# Shaping a minibinder for the ATP synthase epsilon chain

Our target is the epsilon chain of ATP synthase from Planctomycetota, or possibly one domain of it. The site is a largely hydrophobic surface of beta strands and adjoining loops.

Target sequence: MAKSFRCRLVTPTASVFDEAVAYASIPAWDGLFGVLPGRAPILARMGAGELRVDFPDSSKGEGGSRSYFVEGGFVQMAGEQLTVLAERATPAEQLSATDAQKELDALMARSIPDGAKDRQAQVDRLNRDRQCARQKIALARAQKGI

Our starting minibinder has 63 residues: SPKKKISKEELSSAVEFLLEMSRKSNSEETRKVMEKFLETLEKNFDISDAILIWLKTGISANQ

Predicted structure:
């Protein structure tokens, strides 16, 4: 029998998601990591990206999944509960590929001045923001193909 | 259960985020989740002094 754990996704203004899940994929600052039931306690800083949860399977394998695009925050796993505190969270099916493309276009037009303080860090931030927008576009498009 | 050490940088980042999230919050439900998040963090990590400061600041700001 498959086990599950409670997953909560909360922003400053809403409790966005609160369900039992079998698996969660977390967009941590330094990459994706997965959470299964029985995971040791963790605290991780999130970057921006897709939070995906998989529901427990049925006799037909119809567990399904749900995705959110999250931006910023922290995640904690403990006591068979995963808590995700996000600055922003958007259901994947509500993403606009057109709006995300406009965001990417604006980011691609930016540059960091040669004399900027901590220039390499600012360049790295800009590149991460560009990749974030690309991920948002990709996630938005994937919803149309389901 | 043994507590995991948190670096001062990780703790500072988490506390700053939680304080900002609390300031932006307009929902008692979300504030309770944030309070529980911090309580759970204390149970599993060595952060007691930072928790006291955060709770005091967050609660006072919303009363």
């Amino acid at each position: 029998m498959a086990k599950s754990f409670r997953c909560r996704l909360v922003t400053p203004t809403a409790s966005v998601f609160d369900e039992a899940v079998a698996y969660a994929s977390i967009p941590a600052w330094d990459g994706l990591f997965g959470v299964l039931p029985g995971r040791a306690p963790i605290l991780a800083r999130m970057g921006a990206g897709e939070l995906r949860v998989d529901f427990p399977d049925s006799s037909k394998g119809e567990g399904g999944s749900r995705s959110y695009f999250v931006e910023g925050g922290f995640v904690q796993m403990a006591g068979e509960q995963l808590t995700v505190l996000a600055e922003r969270a958007t259901p994947a099916e509500q993403l606009s590929a057109t709006d995300a493309q406009k965001e990417l276009d604006a980011l691609m037009a930016r540059s960091i001045p040669d004399g900027a303080k901590d220039r390499q860090a600012q360049v790295d931030r800009l590149n991460r923001d560009r990749q974030c927008a690309r991920q948002k576009i990709a996630l938005a498009r994937a919803q149309k193909g389901i | 259960s043994p507590k995991k050490k948190i670096s001062k940088e990780e703790l500072s980042s988490a506390v700053e985020f939680l304080l900002e999230m609390s300031r932006k919050s307009n929902s008692e439900e979300t504030r309770k989740v944030m309070e529980k998040f911090l309580e759970t963090l204390e149970k599993n990590f060595d952060i007691s002094d930072a928790i006291l400061i955060w709770l005091k600041t967050g609660i006072s700001a919303n009363q």

The binder lays its first two helices across this site. All the structures are computed, as is each verdict on whether binding rises, falls or holds, and nothing is measured. We compare each trial with the baseline, the best design so far, and every change is made in the binder.

## Trial 1

We begin with methionine in place of Phe17, glutamate in place of Met21 and alanine in place of Phe37. The variant scores far below the baseline.

Originally, Phe17 and Phe37 both touch the target's Phe74 and Leu85, while Met21 lies against its Val10, Thr11, Pro12 and Leu85. With two rings gone and a charge added, no reliable pose emerges, and we cannot apportion the loss.

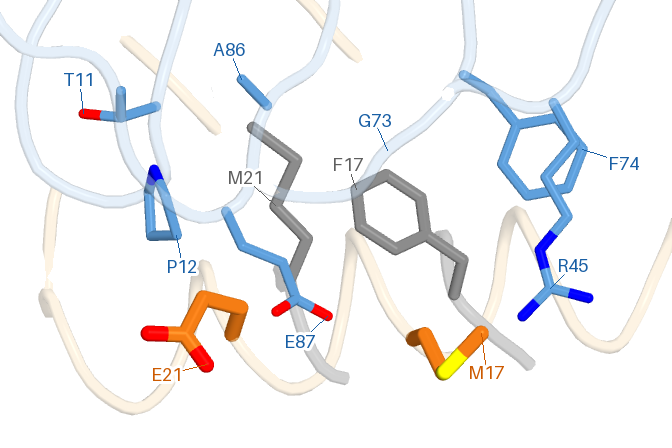
Methionine at 17 and glutamate at 21 are overlaid on the baseline pose near target Pro12, Phe74 and Glu87, with old side chains gray, new ones orange and target residues blue. The close-ups each come from a single predicted structure, whose polar contacts are dashed; the text counts only contacts that most of the models share.

## Trial 2

Methionine in place of Phe37 is predicted to impair binding.

From helix 2, the ring nestles among the target's Leu43, Phe74, Val75, Gln76, Thr83 and Leu85. Methionine leaves the binder's placement uncertain, suggesting that a flexible hydrophobic chain cannot stand in for a broad, flat ring.

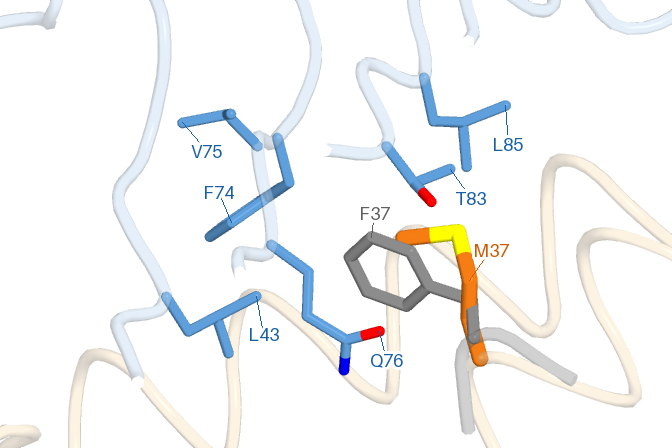
Methionine replaces Phe37 beside target Leu43, Phe74 and Leu85.

## Trial 3

With glutamate in place of Lys24, the design scores about level with the baseline, so lysine stays.

Either residue touches the target's Pro12 from helix 1. The binder's Thr30 loses its hydrogen bond to that proline's backbone, yet neither this nor the reversed charge has an evident cost.

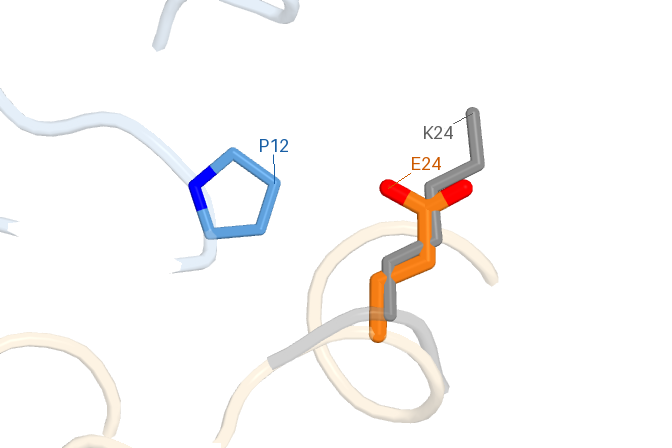
Glutamate replaces Lys24 next to target Pro12.

## Trial 4

Next come arginine in place of Lys24, lysine in place of Thr30 and serine in place of Asn44. Together they are predicted to impair binding severely.

In the baseline, Lys24 meets target Pro12, Asn44 meets target Pro41, and Thr30 fits against target Val10, Pro12 and Ala14. The variant has no dependable pose. A long, charged lysine may suit that snug spot poorly, but it is not tested alone.

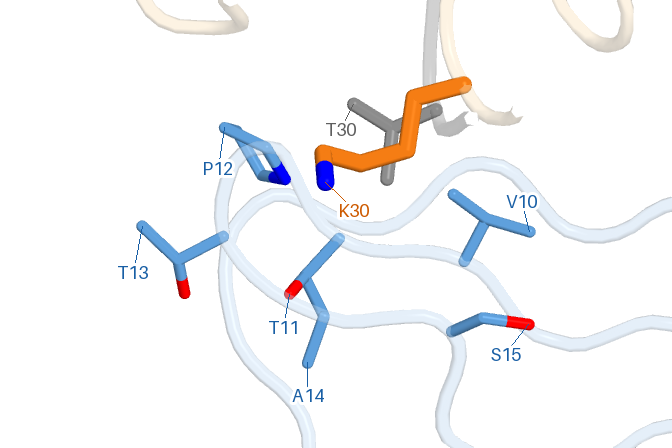
Lysine replaces Thr30 near target Val10, Pro12 and Ala14.

## Trial 5

Alanine in place of Phe37, now by itself, scores far below the baseline.

A methyl group presumably cannot cover the patch around target Leu43, Phe74 and Leu85, and the complex can no longer be modelled with confidence. This change alone suffices for a loss like that in trial 1.

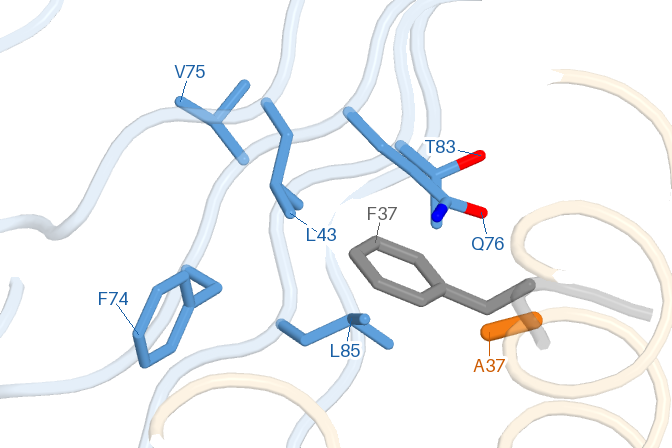
Alanine replaces Phe37 opposite target Leu43, Phe74 and Gln76.

## Trial 6

We combine glutamate in place of Met21, alanine in place of Phe37 and valine in place of Thr40. The predicted effect is to impair binding greatly.

Thr40 normally rests on target Gln76, and Met21 on the patch around target Pro12. The new contacts are uncertain. Losing Phe37 could explain the result, so we learn little about the other two changes.

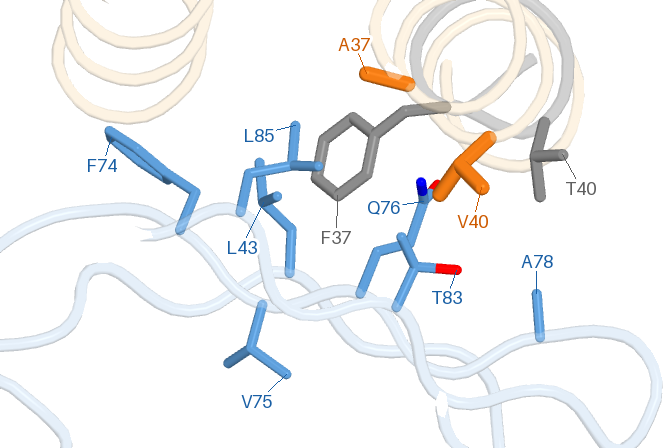
Alanine at 37 and valine at 40 are overlaid on the baseline pose near target Phe74, Gln76 and Ala78.

## Trial 7

On its own, methionine in place of Phe17 scores far below the baseline.

This helix 1 ring spans the target's Gly73, Phe74, Leu85 and Glu87. Glycine leaves a shallow surface that a flat ring may cover especially well, and with methionine no convincing pose is found.

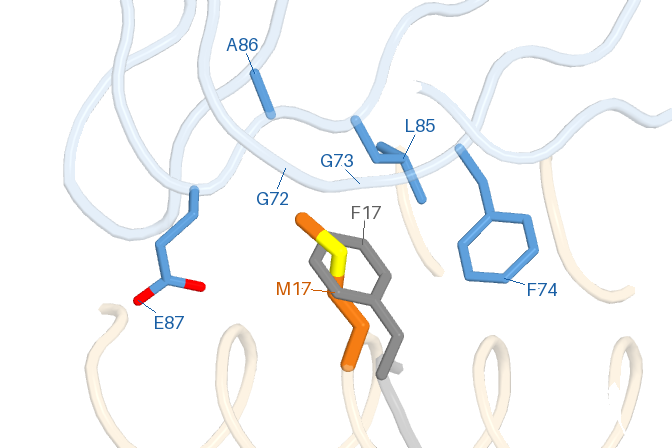
Methionine replaces Phe17 beside target Gly73, Phe74 and Leu85.

## Trial 8

What about alanine in place of Phe17? It is predicted to impair binding.

Of the ring's partners, alanine keeps only target Phe74, and the binder shifts. Its Leu18 now reaches Phe74, its Met21 trades target Val10 and Thr11 for Glu87, and its Glu29 leaves target Ser15. This rearrangement may be why alanine costs less than methionine, which size alone cannot explain.

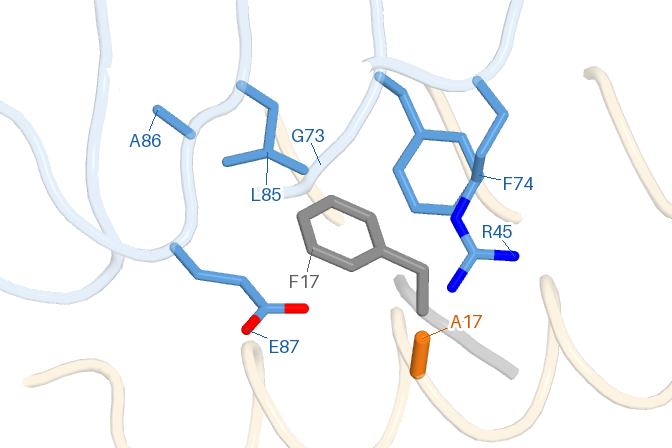
Alanine replaces Phe17 near target Gly73, Phe74 and Glu87.

## Trial 9

Now we take tyrosine in place of Phe17, histidine in place of Phe37 and histidine in place of Leu41. The set scores far below the baseline.

Like Phe37, Leu41 contacts target Leu43 and hydrogen-bonds through its backbone to target Gln76. All three replacements bring polar groups to hydrophobic contacts, and the pose becomes unreliable. Aromatic character alone seems insufficient, though we cannot single out one change.

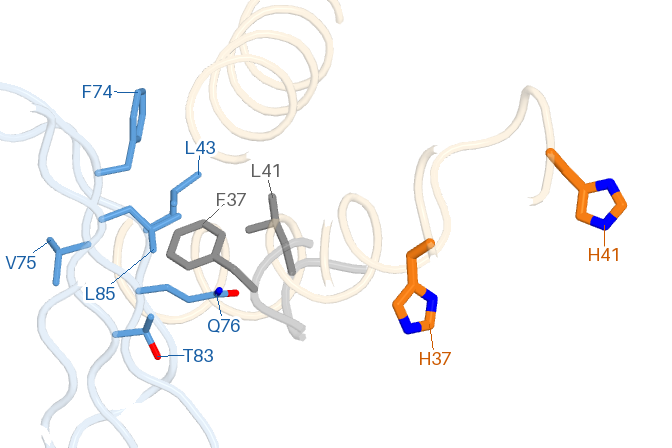
Histidines at 37 and 41 are overlaid on the baseline pose by target Leu43, Phe74 and Gln76.

## Trial 10

Valine in place of Thr30 is predicted to improve binding, and this becomes our baseline.

Valine keeps threonine's contacts with target Val10, Pro12 and Ala14 but gives up the hydrogen bond to the Pro12 backbone, which already looks dispensable in trial 3. The two residues share a shape, so these nonpolar neighbours probably prefer a methyl group to a hydroxyl.

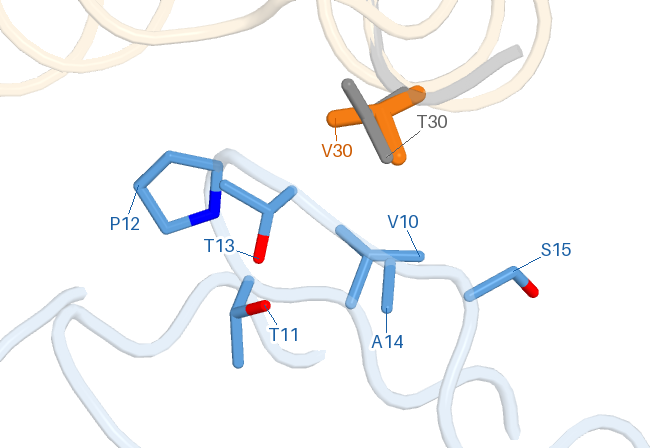
Valine replaces Thr30 against target Val10, Pro12 and Ala14.

## Trial 11

Arginine in place of the binder's Ala14 scores far below the new baseline.

The alanine faces target Phe74 from helix 1. With arginine, we get no trustworthy pose, plausibly because a long, charged side chain is hard to accommodate beside that ring.

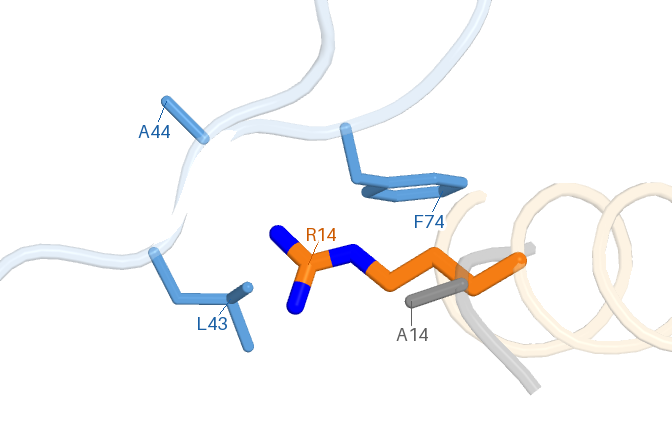
Arginine replaces binder Ala14 near target Leu43 and Phe74.

## Trial 12

Aspartate in place of Lys36 leaves predicted binding essentially unchanged, and the baseline stands.

The lysine, on helix 2, has no lasting partner on the target. Aspartate forms a salt bridge with target Arg8 and a hydrogen bond with target Gln81. However, the baseline's salt bridges from binder Lys24 to target Glu87 and from binder Glu29 to target Arg8 disappear, so gains and losses may cancel.

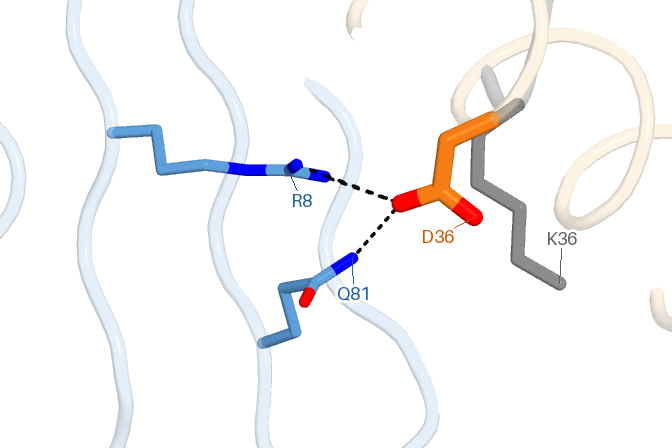
Aspartate replaces Lys36 beside target Arg8 and Gln81.

## Trial 13

Arginine in place of Lys4 scores on a par with the baseline and is not kept.

Neither residue holds a steady target contact from this loop, and the charge is preserved. Elsewhere, binder Phe45 picks up a contact with target Gln76, to no apparent benefit.

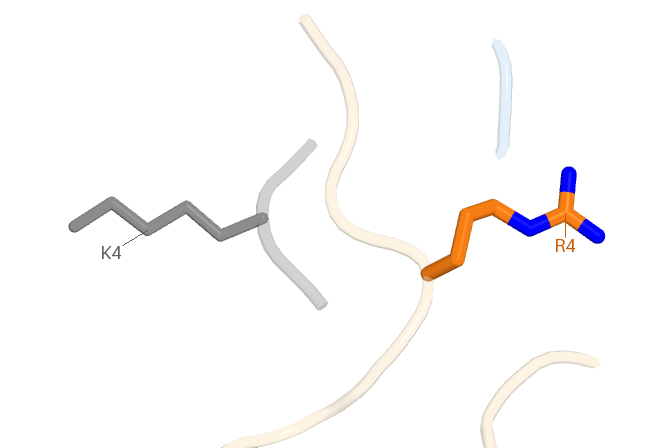
Arginine replaces Lys4, with the old binder overlaid on the new pose and no target residue near enough to draw.

## Trial 14

Here we have isoleucine in place of Pro2, valine in place of Ala14 and tryptophan in place of Val33. The combination is predicted to impair binding sharply.

Position 2 loses a faint contact with target Arg39, and position 14 still meets target Phe74. Tryptophan keeps target Val10 and also reaches Arg6 and Arg8, while the salt bridges of binder Lys24 and Glu29 vanish. Those also vanish harmlessly in trial 12, so the contacts leave this result unexplained. Tryptophan's bulk or valine's modest fit to helices might contribute.

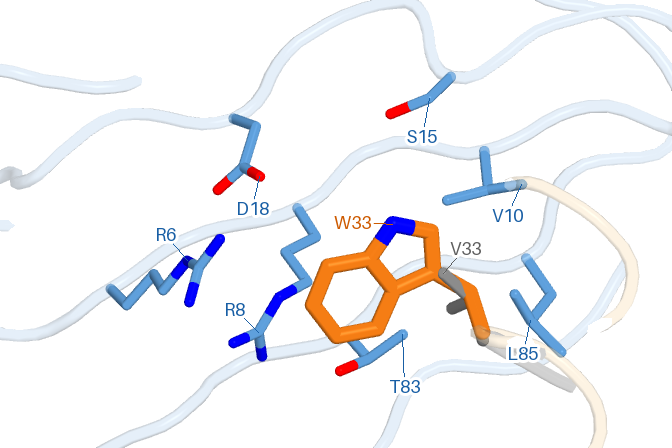
Tryptophan replaces Val33 near target Arg6, Arg8 and Val10.

## Trial 15

With asparagine in place of Glu10, predicted binding holds steady, so we keep glutamate.

Glutamate only grazes target Phe74, and asparagine brushes both that ring and target Leu43. This helix 1 position seems too peripheral for the swap to matter.

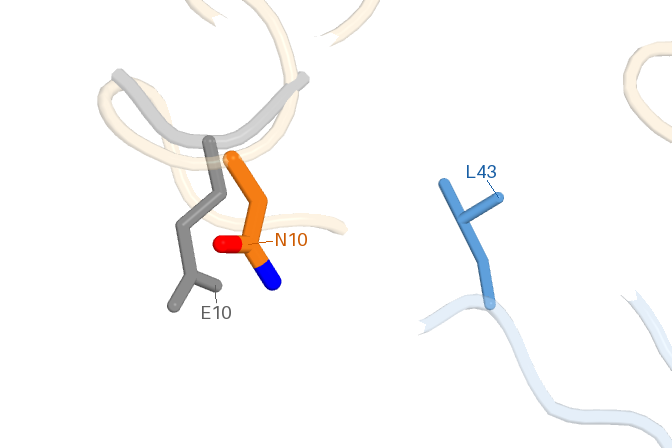
Asparagine replaces Glu10 near target Leu43.

## Trial 16

Leucine in place of the binder's Ala14 scores above the baseline, and we carry it forward.

The partner is still target Phe74, but leucine probably covers more of it while sitting comfortably in a helix. Set beside the arginine result, this suggests there is room here for a larger side chain if it is nonpolar.

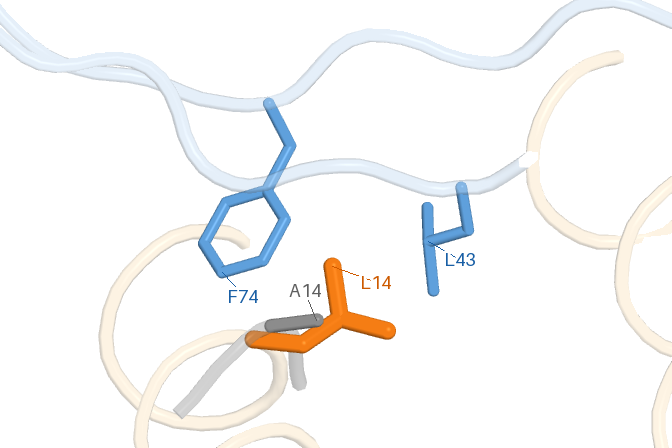
Leucine replaces binder Ala14 beside target Leu43 and Phe74.

## Trial 17

Consider threonine in place of Ser25, aspartate in place of Lys36 and tyrosine in place of Phe45. Together they are predicted to improve binding, and all three join the baseline.

Threonine preserves serine's packing and hydrogen bond at the backbone of target Pro12, and aspartate again pairs with target Arg8. From a loop, tyrosine gives up target Ile42 but stays against Leu43 and adds a hydrogen bond to its backbone. Meanwhile, binder Phe37 regains target Val75, and binder Ile6 leaves target Leu43. The new hydrogen bond is a plausible contributor, since aspartate alone is neutral in trial 12, but the credit belongs to the set.

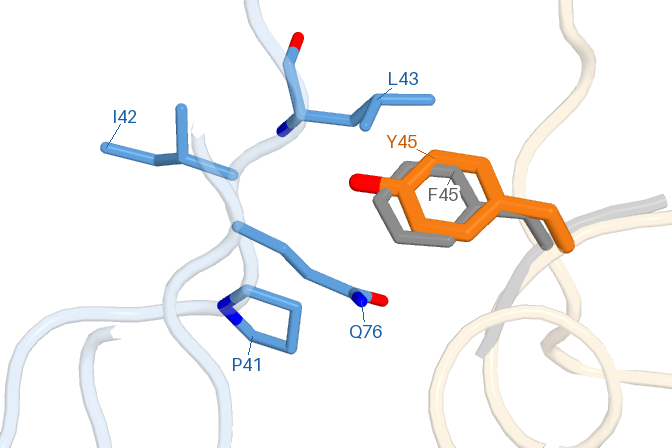
Tyrosine replaces Phe45 alongside target Ile42, Leu43 and Gln76.

## Trial 18

Glutamine in place of Asn26 scores much the same as the baseline and is not adopted.

Both amides merely skim target Pro12 from a loop, so the extra length appears to add little.

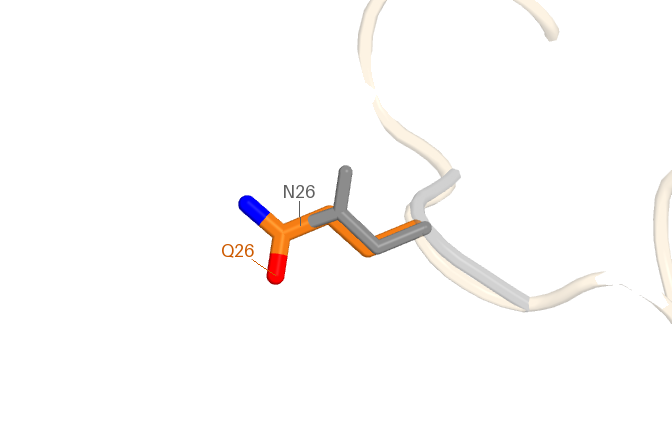
Glutamine replaces Asn26, with no target residue close enough to show.

## What this target wants

The best design comes from trial 17 and scores far above the start. It carries Leu14, Thr25, Val30, Asp36 and Tyr45, and its interface is modelled with confidence.

Final sequence: SPKKKISKEELSSLVEFLLEMSRKTNSEEVRKVMEDFLETLEKNYDISDAILIWLKTGISANQ

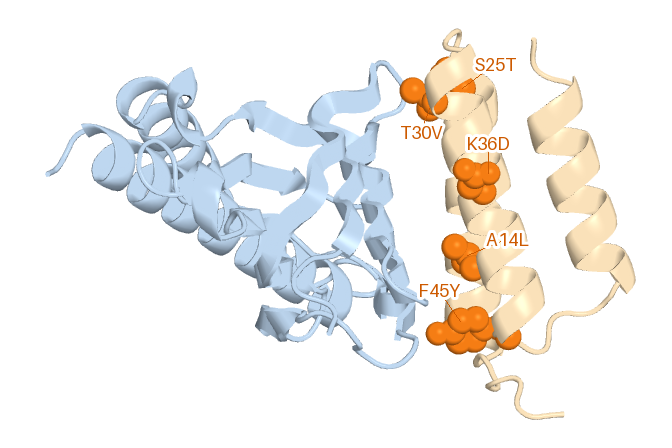
The final complex shows the target in pale blue and the binder in pale orange, with side chains that differ from the start as orange spheres.

The predictions favor a hydrophobic centre, with phenylalanines at binder positions 17 and 37 over the target's Phe74 and Leu85. Beside it, they favor leucine at 14 against target Phe74 and valine at 30 against target Val10 and Ala14. The binder's Met21, Val33 and Leu41 complete this surface, although none is tested alone.

Around the rim, the favored polar residues come as a group: Thr25 and Tyr45 bond to the target's backbone, and Asp36 pairs with its Arg8. The single swaps at binder positions 4, 10, 24 and 26 make little predicted difference.

The predictions argue against methionine or alanine at 17 or 37, and against arginine at 14. More tentatively, because the evidence comes from combined changes, they discourage charge at 21 or 30, polar rings in the hydrophobic centre and a bulky side chain at 33.